Side-chain swaps in a minibinder against a Neisseria phage associated protein

The target was a phage associated protein from Neisseria, possibly a single domain of it.

Target sequence: MKMIARVTGMKRSKGITEKGQSYDSTKLFIEIQFPESQDMCGFATQEFTYGTYENYEKLLASGVKMPFKAEIDFDFVTTGKVVKQIVTNVVPVFEKPKNS

Starting binder sequence: DFFDMIDDMDADQLRQLREILRFLLYFFERNARRGGENARFYRREYEETLRILRRVERMLRAMS

This is the structural model for those sequences.
């Protein structure tokens, strides 16, 4: 699944819990449009896992600034009984400046 | 493989996936209808998502 969407923020975390479980992730915050209905409209920012801690610096090194537009690849994973989407690839879209 | 993962899902997982797919279909259809430079891109995503949703719905019917 692919979409073109605006990334509004990101964070990274890496470490080991007190019980010895390791964690190593980047999280993206992506603006998602609500379905139009009588009960909802507009956009909400949703959190998605995007690989490991290293992806944070790779995105910064590519020259992005928050917020930025990107082509985003999603995939589905299961975590226990929960089905959720993760991000598997991010390709920033750099728009040309306009003098208008 | 994505379809291998779907085939191993239980009914509750399939219902969760169905809701996500329905949301994606709405999003892709709306963006395809807007036209412009991305219309073909979103039409392809719509068609692929619809194929997946049809599979999920068949599996749910077989489980009920």
């Amino acid at each position: 699944m692919k979409m073109i969407a605006r990334v509004t923020g990101m964070k990274r975390s890496k470490g080991i819990t007190e019980k010895g479980q390791s964690y190593d992730s980047t999280k993206l915050f992506i603006e998602i449009q609500f379905p139009e209905s009588q009960d909802m409209c507009g956009f909400a920012t949703q959190e998605f896992t995007y690989g490991t801690y290293e992806n944070y610096e790779k995105l910064l090194a590519s020259g992005v600034k928050m917020p930025f537009k990107a082509e985003i690849d999603f995939d589905f994973v299961t975590t226990g009984k929960v089905v959720k989407q993760i991000v598997t690839n991010v390709v920033p879209v750099f728009e040309k400046p306009k003098n208008s | 493989d994505f379809f291998d993962m779907i085939d191993d899902m239980d009914a509750d997982q399939l219902r969760q996936l169905r809701e996500i797919l329905r949301f994606l279909l709405y999003f892709f259809e709306r963006n395809a209808r807007r036209g412009g430079e991305n219309a073909r891109f979103y039409r392809r995503e719509y068609e692929e998502t619809l194929r997946i949703l049809r599979r999920v719905e068949r599996m749910l019917r077989a489980m009920s």

All structures and changes in binding described here were predicted by computation, and none was measured.

The first candidate, F23V+E45T, underperformed the starting design in silico. In the starting binder, F23 on helix 2 lay against target I32 and P35, while E45 on helix 3 rested on target K2 and hydrogen-bonded to its backbone. The candidate could not be placed reliably on the target. Both new side chains were shorter and may have lacked reach, but the starting design remained the template either way.

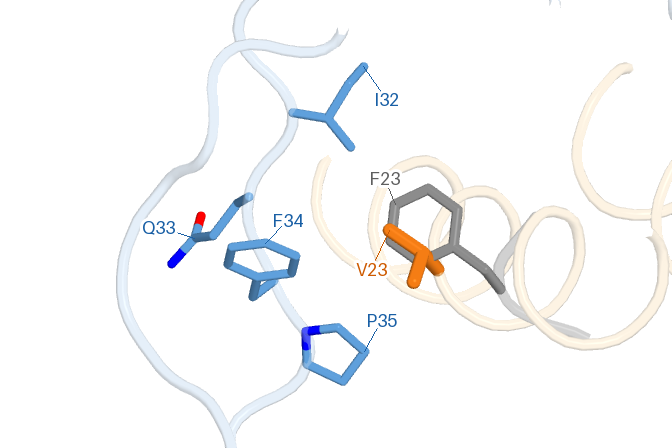
F23V beside target I32, Q33, F34 and P35, with the old side chain in gray, the new one in orange and target residues in blue. Throughout, dashed lines are the polar contacts of just the one model drawn; the text goes by what most predictions agree on, which may be fewer bonds.

F23Y alone was predicted to be advantageous. The tyrosine kept the contacts with target I32 and P35, and added both packing against target Q33 and a hydrogen bond to its backbone. Tyrosine is phenylalanine with a hydroxyl, so it probably satisfied an exposed backbone group without giving up the ring's packing. This candidate became the template.

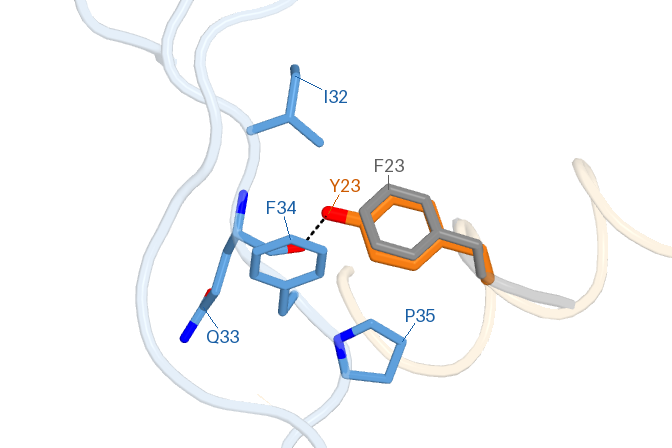
F23Y with target I32, Q33, F34 and P35.

The pair D10N+Y26K was predicted to be harmful. Binder D10, in the loop after helix 1, had formed a salt bridge with target K81, and Y26 on helix 2 had touched target P35 and hydrogen-bonded to the backbone of E36. Neither replacement kept a steady contact, as might be expected for an uncharged asparagine and a flexible lysine. Binder R30 gained a hydrogen bond to target Q33, but the swaps were dropped.

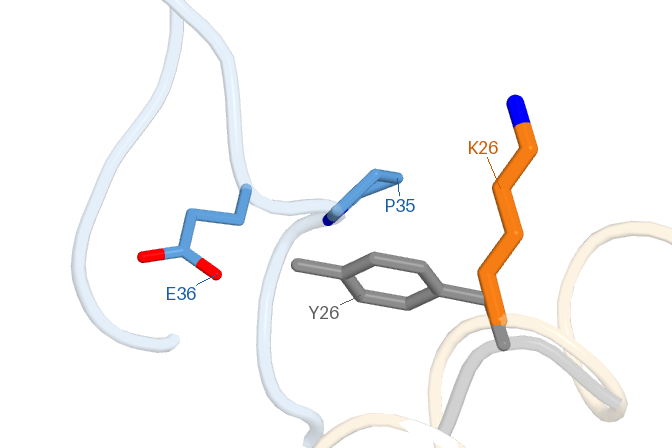
Y26K near target P35 and E36.

With F28L+R34S, the candidate underperformed the template by a wide margin in silico. On binder helix 2, F28 had packed against target K2, whereas R34 only grazed target Q33. No dependable binding arrangement emerged. Loss of the aromatic surface was a plausible cause, although the two swaps were not separated.

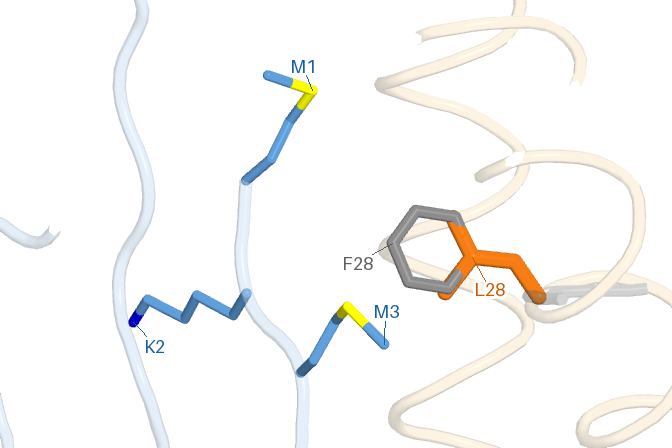
F28L next to target M1, K2 and M3.

Y23V+L24F was predicted to be severely damaging. At binder position 24, phenylalanine extended the leucine's contact with target M1 to M3 and Q85. The valine, however, retained none of the tyrosine's steady contacts with target I32, Q33 and P35. Both valine candidates had now fared poorly, suggesting that position 23 needed a large ring to reach this patch.

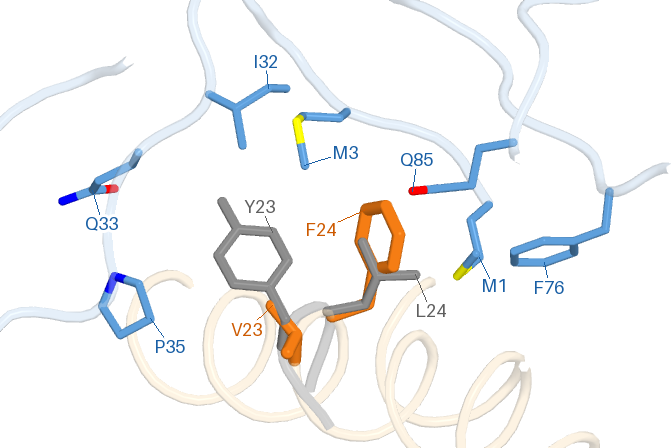
L24F and Y23V among target M1, M3, I32, Q33, P35, F76 and Q85.

A strongly harmful effect was predicted for R30F+E45T. Binder R30 on helix 2 had made a salt bridge with target E36, which phenylalanine could not supply, and E45 had been bonded to the backbone of target K2. The modelled complex was too uncertain to show new contacts, and the template was unchanged.

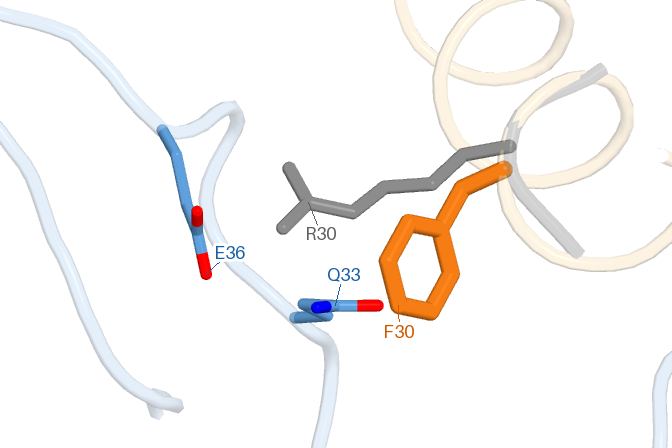
R30F, laid onto the earlier design's pose, with target Q33 and E36.

The candidate carrying Y26H+F27H outperformed the template in silico. Binder H26 only brushed target E36, giving up the tyrosine's backbone hydrogen bond and its contact with P35. H27 still lay on target M3 but no longer on Q33, and binder Y42 lost its bond to the backbone of target I4. In exchange, binder R30 packed against target Q33 and hydrogen-bonded to both Q33 and the backbone of F34. The smaller rings may have made room for the arginine, though neither swap could be credited alone. Both entered the template.

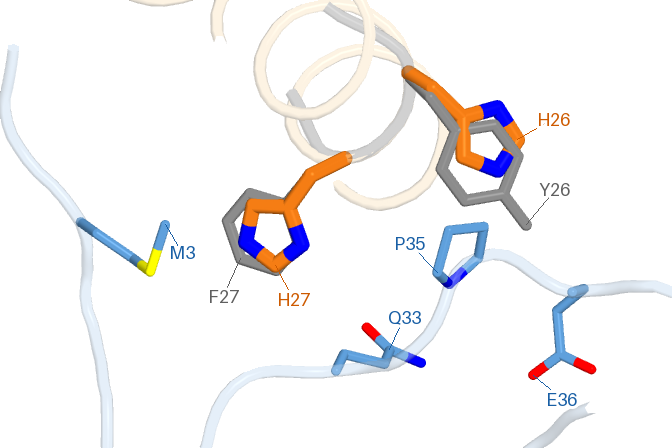
Y26H and F27H with target M3, Q33, P35 and E36.

Q13H+N38D was predicted to be highly damaging. Binder Q13, early in helix 2, had hydrogen-bonded to the backbone of target G80 and lain against K81 and V83. N38, in the binder's second loop, had touched target I4, a nonpolar neighbor likely to suit a charged aspartate poorly. The candidate had no reliable placement from which to test that explanation.

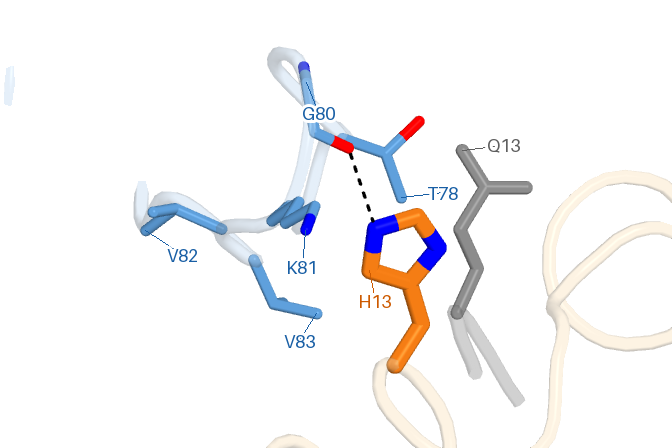
Q13H near target T78, G80, K81, V82 and V83.

Combining M5K+F41R gave a candidate that greatly underperformed in silico. Binder M5 on helix 1 had covered target F76 and V77, while F41 on helix 3 had spanned target K2, M3, I4 and E71. The lysine instead formed a salt bridge with target D75 and a hydrogen bond to the F76 backbone. The arginine paired with target E71 but packed only on I4, and binder Y23 lost its hold on target Q33. The new charge pairs apparently did not repay the lost nonpolar packing.

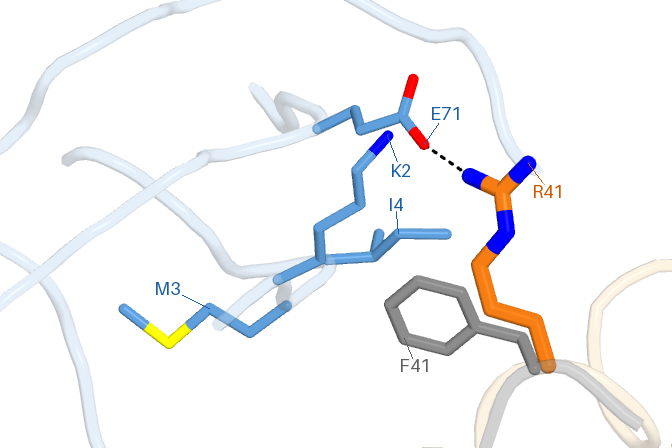
F41R with target K2, M3, I4 and E71.

F2L+D4A, both on binder helix 1, was predicted to be helpful. Leucine packed on target F76 as phenylalanine had, and position 4 had no steady target contact before or after. The contacts therefore did not explain the gain, although alanine's preference for helices might have contributed. The template took on both swaps.

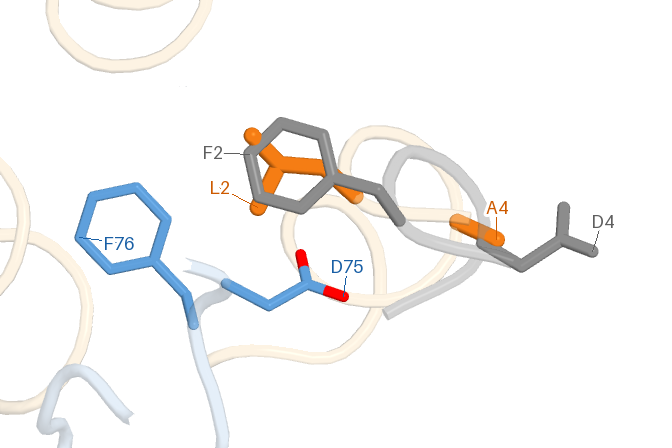
F2L and D4A near target D75 and F76.

For Q13H+E45T, the predicted effect was very harmful. The histidine kept the glutamine's contacts and added target T78, while the threonine kept the bond to the target K2 backbone but stopped packing on that residue. Nearby, binder M9 moved from target V83 to T78, and binder D10 lost its salt bridge with target K81. The rigid ring may have unsettled the neighboring binder loop.

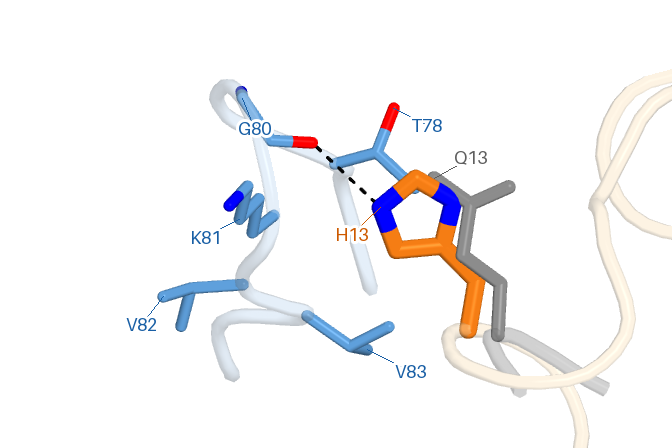
Q13H with target T78, G80, K81, V82 and V83.

H26Y+N31Q markedly underperformed the template in silico. Neither helix 2 position had a steady target contact in the template. The restored tyrosine touched target P35, and the glutamine remained unengaged. Binder L21 lost its packing on target M1 and Y23 its packing on target Q33, so the larger side chains may have shifted the helix.

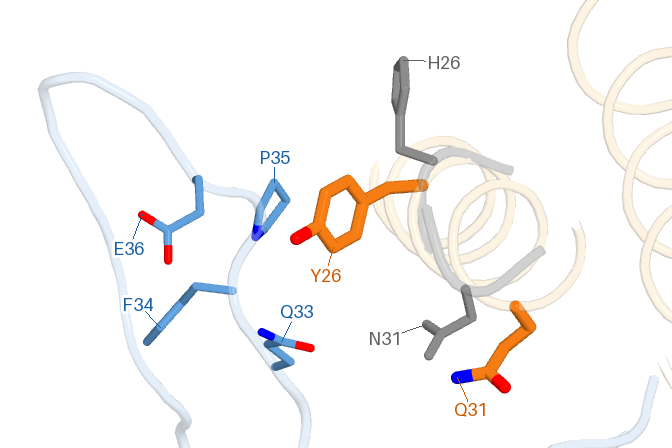
H26Y and N31Q near target Q33, F34, P35 and E36.

The pairing Q13H+H26Y was predicted to be very damaging. Binder H13 added target T78 and V82 to the glutamine's contacts, and the previously unengaged position 26 now lay along target Q33 to E36 and bonded to the E36 backbone. However, binder M9 and L17 both left target V83, and the bridge from binder D10 to target K81 disappeared again. Wider contact at the swapped positions seemed to come at their neighbors' expense.

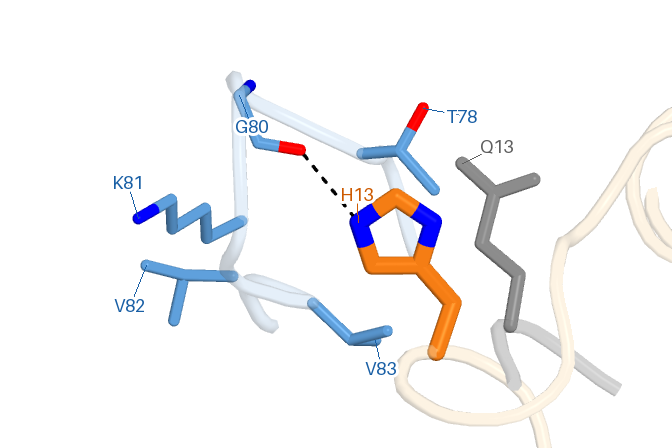
Q13H among target T78, G80, K81, V82 and V83.

M5R+H26Y underperformed in silico. Like lysine before it, arginine at binder position 5 traded packing on target F76 and V77 for a salt bridge with D75 and a bond to the F76 backbone. Binder Y26 regained target P35 and the E36 backbone, but binder M9 lost target V83. The result was consistent with a preference for nonpolar packing at position 5, though the tyrosine may have shared responsibility.

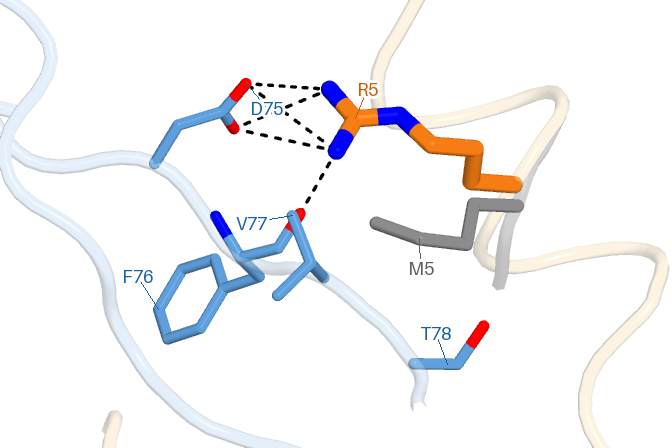
M5R with target D75, F76, V77 and T78.

On binder helix 3, E45D+E48V was predicted to be strongly harmful. E45 had engaged the backbone of target K2, whereas E48 made only glancing contact with target M1. The candidate found no trustworthy position on the target. Aspartate preserved the charge but was shorter, hinting that length mattered at position 45, although both new residues also favor helices less than glutamate does.

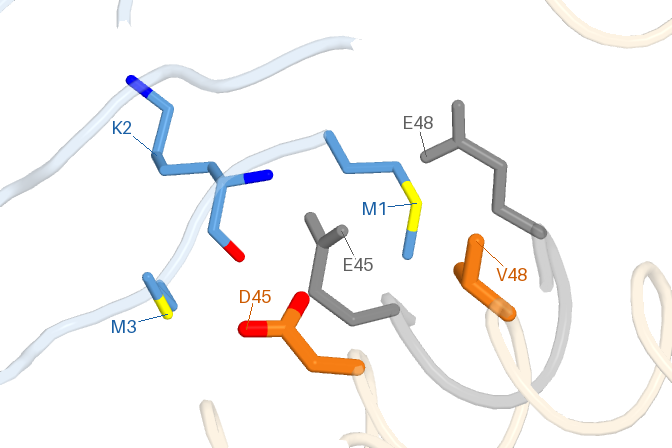
E45D and E48V near target M1, K2 and M3.

Q13H+Y42Q was predicted to be damaging. Binder Y42 on helix 3 had only skimmed target I4, whereas glutamine hydrogen-bonded to the backbones of target K2 and I4 and packed on M3 and I4. Binder H13 again added target T78 and V82, and again binder M9 lost target V83 and binder D10 its bridge to target K81. The deficit was smaller than in the other Q13H candidates, so the glutamine may have compensated in part, but it was never examined alone.

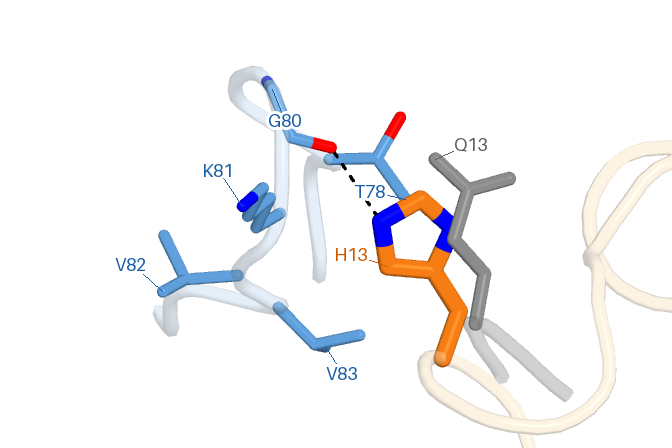
Q13H beside target T78, G80, K81, V82 and V83.

The best design overall was the template carrying F2L+D4A+F23Y+Y26H+F27H. It far outperformed the starting design in silico, and its interface was predicted with confidence.

Final binder sequence: DLFAMIDDMDADQLRQLREILRYLLHHFERNARRGGENARFYRREYEETLRILRRVERMLRAMS

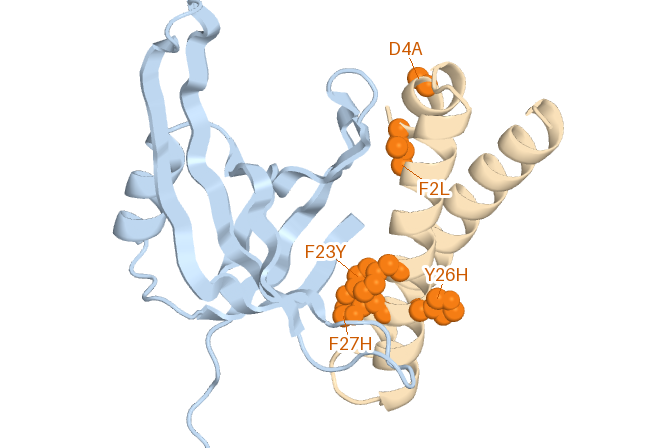
The whole final complex, with the target in pale blue, the binder in pale orange and the side chains that differ from the start as orange spheres.

The predictions favored a binder that combined nonpolar packing with hydrogen bonds to the target's backbone. Binder L2, M5, L17, I20 and L21 covered target F76, while L24, H27, F28 and F41 lay along target M1 to I4. Around target G80 to V83, binder Q13 and Q16 supplied backbone hydrogen bonds, supported by M9 and an acidic D10 facing target K81. Target I32 to E36 was best served by tyrosine at binder position 23, the only swap isolated, together with arginine at 30 and histidines at 26 and 27. A full-length glutamate at binder position 45 was favored beside target K2.

The predictions disfavored valine at binder position 23, histidine at 13, positive charges at 5 or 41, shorter side chains at 45 and a return to tyrosine at 26, although each was seen only alongside another swap. Added contacts at a swapped position were a poor guide when established contacts elsewhere were lost.